# Antibody variants against mouse RNA-binding protein 12B-A

The target is mouse RNA-binding protein 12B-A (Rbm12b1).

Target sequence: FYVHLKNLSLNTNKRDLRNLFRDTDLTNDQIKFVYKDERRTRYAFVMFKNQKDYNTALGLHKTVLQYRPVLIDPVSR

Starting antibody Fv, numbered sequentially along each chain: VH: QVQLVQSGAEVKKPGASVKVSCKGSGYTFNSYYMQWVRQAPGQRLEWIGEINPSSGYTRYNQKFKGRVTLTVDISASTAYMELSSLRSEDTAVYYCARDYGIYHAFDIWGQGTLVTVSS VL: DVVMTQSPLSLPVTPGEPASISCRSSQSLVWSDDNTHLNWYLQKPGQSPQLLIYGVSNRFSGVPDRFSGSGSGTDFTLKISRVEAEDVGVYYCMQGTRYPYTFGQGTKVEIK

In silico complex, binder last:
């Protein structure tokens, strides 16, 4: 169960994302920031182990994190 | 209020180097890529390169490869562009600009720094 | 490099008239994120460039609604519905899809 996070601050780290998704069972190895070669982007993928956490995460779409609304989209796979 | 304030005009001889500073204020400096662009008299804007202030990651226009170095001092909220082996065609106004989002749109620009290269 | 070509290069106008500026890219500006990285700037006389439009059609904060952007793929247009005296300057399109980022030649808008 993957979600695509968009519009992240360049300062967002895995601890910030664990706090955003604090109502889920999320660990650092489930979070992958997207790089274009070595260029940090404003994207990340987060894997959830179950449907409940995945649905919880999708419900946080447009939550403000570090002054930016985080866009949270489902990933088809 | 978000501002980028650049260092003053410089006059250089061919073969010298120049270092232009760009101080950011009113925003979280290391949350945005810093871009560098130049404009020779009567010419279009030309991209020089970019830096991620938090990681130090840089990317340069190949036209300037080997001659340009971008750096930051996060504690001073200041970015620097150094251009070496100056030539007369490097005479231009040099700008820093903040990269706002995913479109690579430059939303805040410094006032520009005129660098004149003449013998 | 992606070549950005603007038309016209010079655009004399009377205040209150509409203005239209064309920008064409040598390659598609759609990136793998399905967004089109085409931006427009205005450089007023003696000033730094300022952002007008980002991502083809999104007006930057504080930009009057007389400015609008449109287009897709490789063909883009900036429109000013009624030019005001403060709109004089050089307009640039810019692509942010591929390195190096590139700008058009500029379109000089001036009052007749």

All structures and outcomes here are predictions from a structural model, unverified by measurement.

## CDR-H2 and VH position 35

Is the VH Y57→M variant a gain, a loss or neutral for predicted binding? A loss against the starting design, which remains the reference. Neither antibody can be placed reliably on the target, so contacts cannot explain the difference.

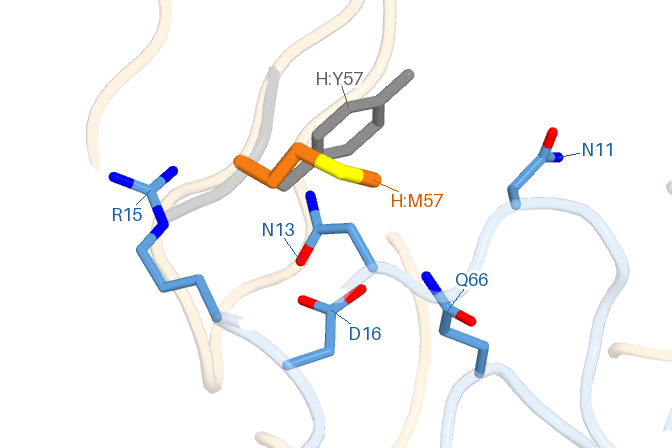
VH Y57→M, with the old binder laid onto the new pose, the old side chain gray, the new one orange, and target N11, N13, R15, D16 and Q66 blue. The close-ups each come from a single predicted structure, whose polar contacts are dashed; some don't hold up in repeat predictions, and the text doesn't count them.

How does predicted affinity change with VH Q35→H/Y57→W? It rises, and this design becomes the reference. A credible pose emerges, with VH W57 lying against target E38 and R39 and VH H35 grazing R39. The broad indole plausibly suits these long side chains, although either substitution could be responsible.

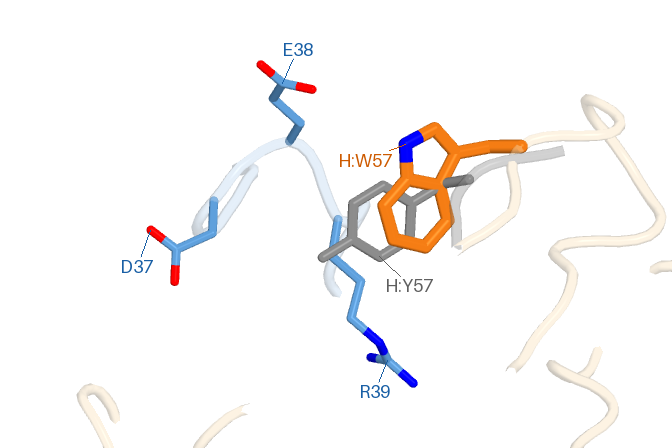
VH Y57→W beside target D37, E38 and R39.

## The CDR1 loops of both chains

Would VH H35→Q/VL W31→V be a gain or a loss for predicted binding? A large loss. In the reference, VL W31 rests against target K36 and Y43, and VH H35 lightly contacts target R39. The variant has no dependable pose. Valine offers much less surface than tryptophan, but the return to glutamine may also matter.

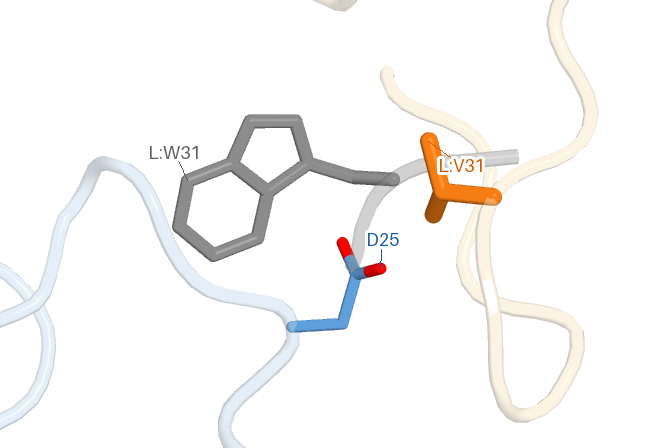
VL W31→V with target D25, the old binder overlaid on the new pose.

Does VH S31→Y/VL T97→E count as a gain, a loss or neutral for modelled binding? A large loss, with no reliable placement left. Previously, the VH S31 backbone hydrogen-bonds to target R42 and VL T97 just reaches target K36. Added bulk or charge may fit poorly, but the two effects cannot be separated.

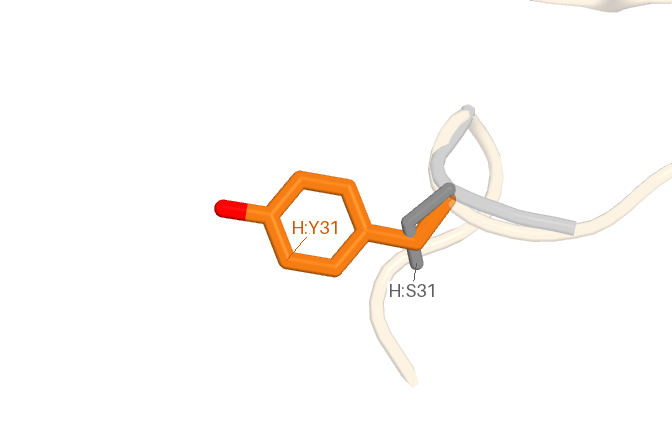
VH S31→Y, the old binder overlaid on the new pose, with no target residue near enough to draw.

What happens to predicted affinity with VH H35→Q/VL W31→A? It falls sharply, and the pose is again uncertain. Like valine, alanine probably cannot replace the VL W31 ring against target K36 and Y43. Both designs also remove VH H35, so neither isolates the tryptophan's contribution.

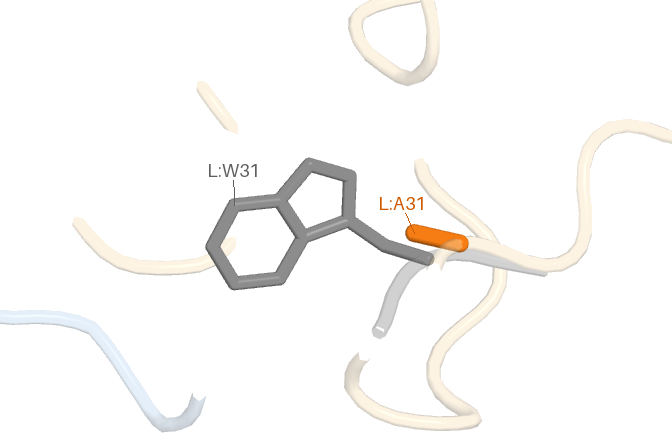
VL W31→A, the old binder overlaid on the new pose, with no target residue in drawing range.

Would VH Y33→F help or hurt predicted binding? It hurts greatly. VH Y33 sits against target L10 and R39 and hydrogen-bonds to the backbone of target R40. Phenylalanine keeps the ring and lacks only the hydroxyl, yet no convincing pose remains. This suggests that the hydroxyl helps fix the ring against the target loop.

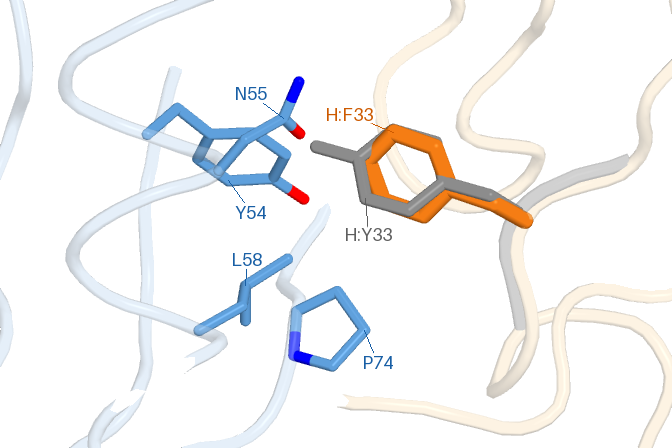
VH Y33→F with target Y54, N55, L58 and P74, the old binder overlaid on the new pose.

Is VH N30→T/S31→D a gain, a loss or neutral for predicted binding? A gain, and it becomes the reference. VH T30 preserves the hydrogen bond to target N11. VH D31 keeps the backbone hydrogen bond to target R42 and adds salt bridges to target R42 and R68. It also hydrogen-bonds to target S9 and the L10 backbone.

Elsewhere, VH H104 and the VL G96 backbone gain hydrogen bonds to target K36. A short carboxylate seems well suited to the arginines, though its contribution is not separated from the threonine's.

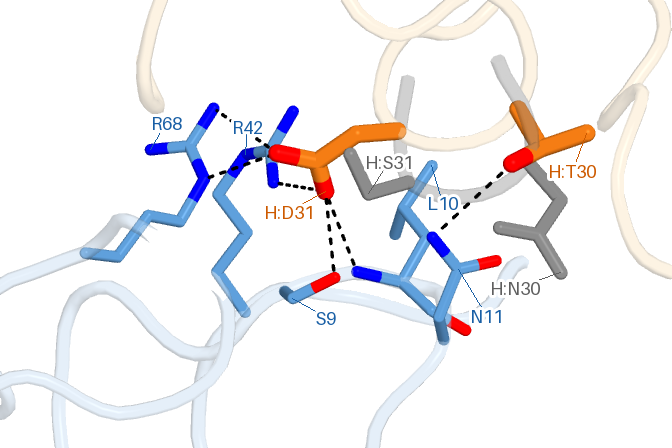
VH N30→T/S31→D with target S9, L10, N11, R42 and R68.

How does predicted affinity respond to VH Y33→E/VH N52→D/VL D33→L? It falls. VH E33 forms a salt bridge with target R39 but gives up the tyrosine's packing and its hydrogen bond to the target R40 backbone. VH position 52 stays peripheral. VL L33 only brushes target V75, whereas the aspartate lies against target Y43 and hydrogen-bonds to it.

The pose shifts, and VH T30 loses its bond to target N11. The new charge pair apparently cannot offset these combined changes.

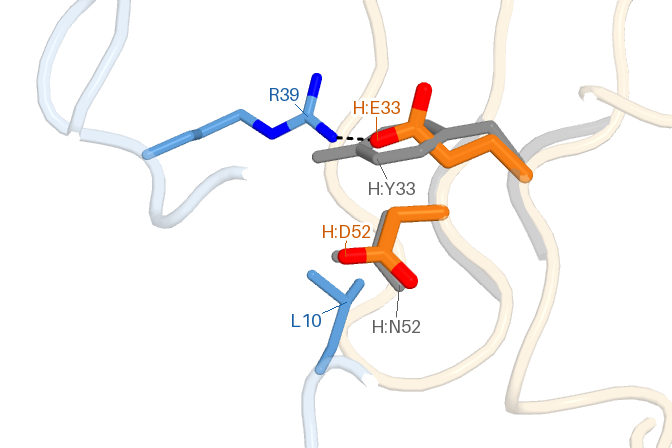
VH Y33→E/N52→D with target L10 and R39, the old binder overlaid on the new pose.

Would VL W31→A alone be a gain or a loss for modelled binding? A loss. The tryptophan lies against target K36, whereas alanine makes no lasting contact and the antibody sits differently. This isolates the substitution and supports a role for a large ring along the lysine's hydrocarbon chain.

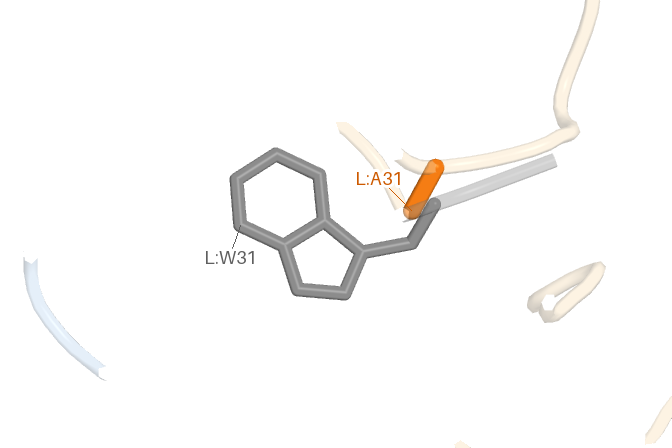
VL W31→A, the old binder overlaid on the new pose, with no target residue close enough to show.

## CDR-H3, CDR-H2 and the VL loops

Is VH Y100→E/VH I102→Y/VL H37→Y a gain, a loss or neutral for predicted binding? A large gain, and all three substitutions pass into the reference. VH Y100 has no persistent contact, while E100 just reaches target R42 and R68, whose charge may favor it. VH Y102 meets target Y43, as the isoleucine does. VL Y37 packs against target K36, which the histidine only grazes.

VH Y32 gains a hydrogen bond to target R68, VH H104 settles against target K36, and VL W31 reaches target D37, although VL D33 loses target Y43. Closer enclosure of the lysine may help, but no single substitution can take the credit.

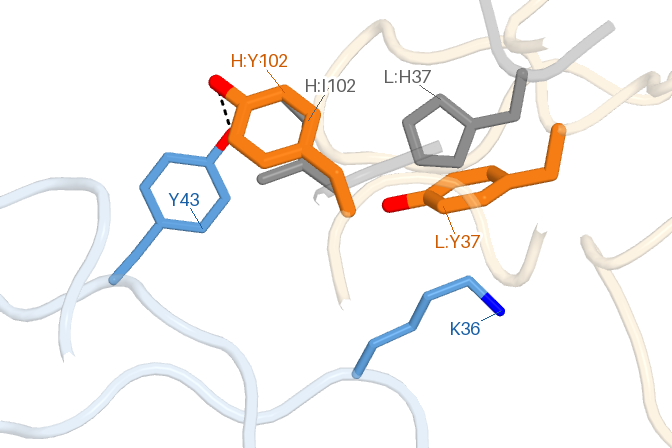
VH I102→Y/VL H37→Y with target K36 and Y43.

What does VH E50→M do to predicted affinity? It falls steeply. VH E50 lies against target R39 and forms a salt bridge with it, while the methionine variant has no trustworthy pose. Methionine has similar reach but no charge, so the salt bridge is probably important.

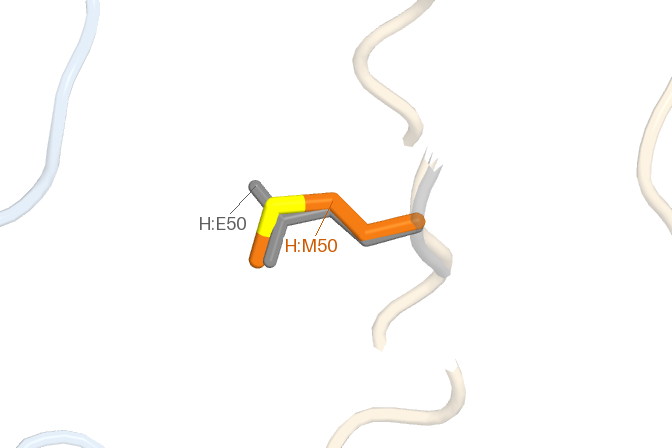
VH E50→M, the old binder overlaid on the new pose, with no target residue near enough to draw.

Would VH E50→Y/N52→F/G101→S be a gain or a loss for predicted binding? A large loss. VH Y50 still contacts target R39, but without the salt bridge. VH F52 and S101 turn glancing contacts into packing against target L10 and R42, respectively, while VH W57 loses target E38. The added packing does not appear to replace the charge pair, though the other substitutions may carry costs too.

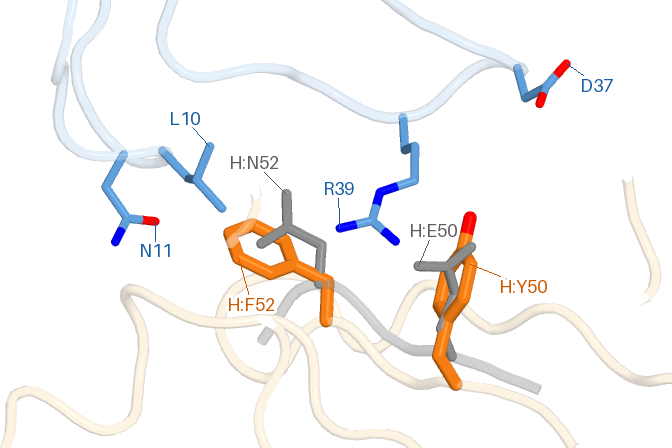
VH E50→Y/N52→F with target L10, N11, D37 and R39.

Does VH Y102→F/VL Y99→Q count as a gain, a loss or neutral for modelled binding? A loss. The ring at VH 102 trades target Y43 for N7. VL Q99 only skims target D37 and R39, where the tyrosine rests against D37. Hydrogen bonds appear elsewhere, but VH H104 loses its packing with target K36 and its hydrogen bond to target R39. A looser fit around this loop may explain the result.

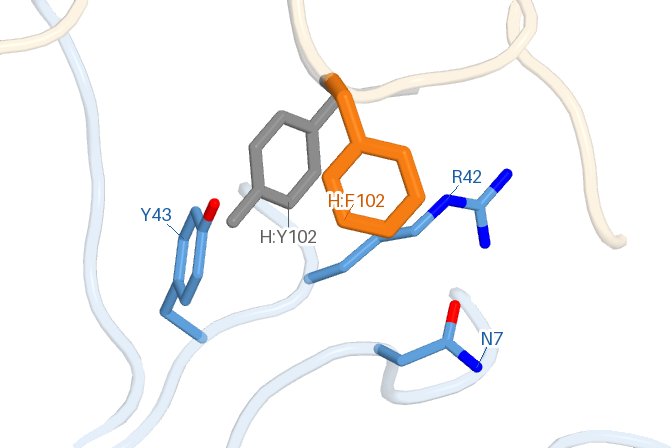
VH Y102→F with target N7, R42 and Y43.

How does predicted affinity change with VH E50→Y/VL Y37→E? It falls sharply, and the antibody cannot be placed with confidence. The substitutions remove both the carboxylate paired with target R39 and the ring against target K36. Glutamate could in principle pair with that lysine, but it does not rescue this design.

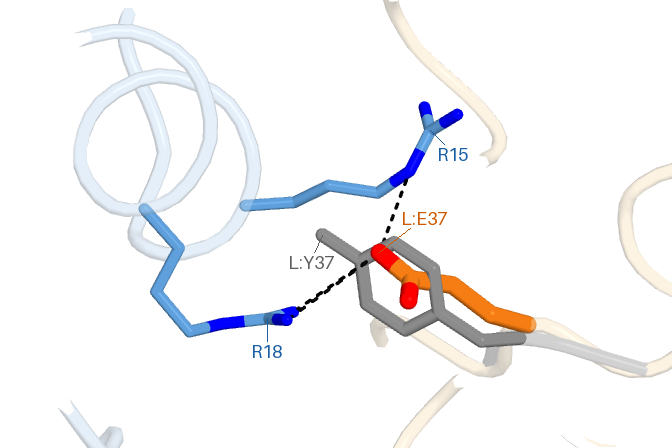
VL Y37→E with target R15 and R18, the old binder overlaid on the new pose.

## The whole interface

The best design carries VH N30→T/S31→D/Q35→H/Y57→W/Y100→E/I102→Y and VL H37→Y. Its predicted binding is far better than the starting design's, with moderate confidence in the modelled interface.

Its sequence: VH: QVQLVQSGAEVKKPGASVKVSCKGSGYTFTDYYMHWVRQAPGQRLEWIGEINPSSGWTRYNQKFKGRVTLTVDISASTAYMELSSLRSEDTAVYYCARDEGYYHAFDIWGQGTLVTVSS VL: DVVMTQSPLSLPVTPGEPASISCRSSQSLVWSDDNTYLNWYLQKPGQSPQLLIYGVSNRFSGVPDRFSGSGSGTDFTLKISRVEAEDVGVYYCMQGTRYPYTFGQGTKVEIK

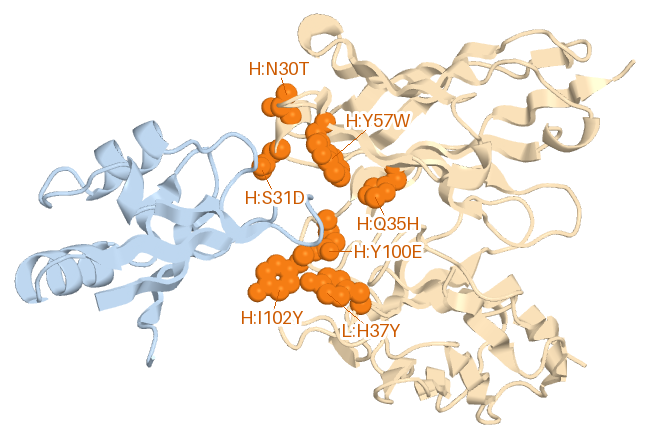
The final complex, with the target pale blue, the binder pale orange and side chains that differ from the start as orange spheres.

The predictions favor acidic side chains facing the target's arginines: VH E50 and D99 at target R39, and VH D31 at target R42 and R68. Hydrogen bonds from VH T30 to target N11 and from VH Y32 to target R68 flank the latter group.

They also favor aromatic rings around the target loop from K36 to R40. VH Y33, W57 and H104 surround target R39, with Y33 also bonding to the target R40 backbone. VL W31, Y37 and Y99 cover target K36 and D37, and VH Y102 meets target Y43 nearby.

The clearest things to avoid, each tested alone, are removing the charge at VH 50, the hydroxyl at VH 33 or the large ring at VL 31. Designs that sacrifice one of these are predicted to bind less well, even when they add packing or another salt bridge.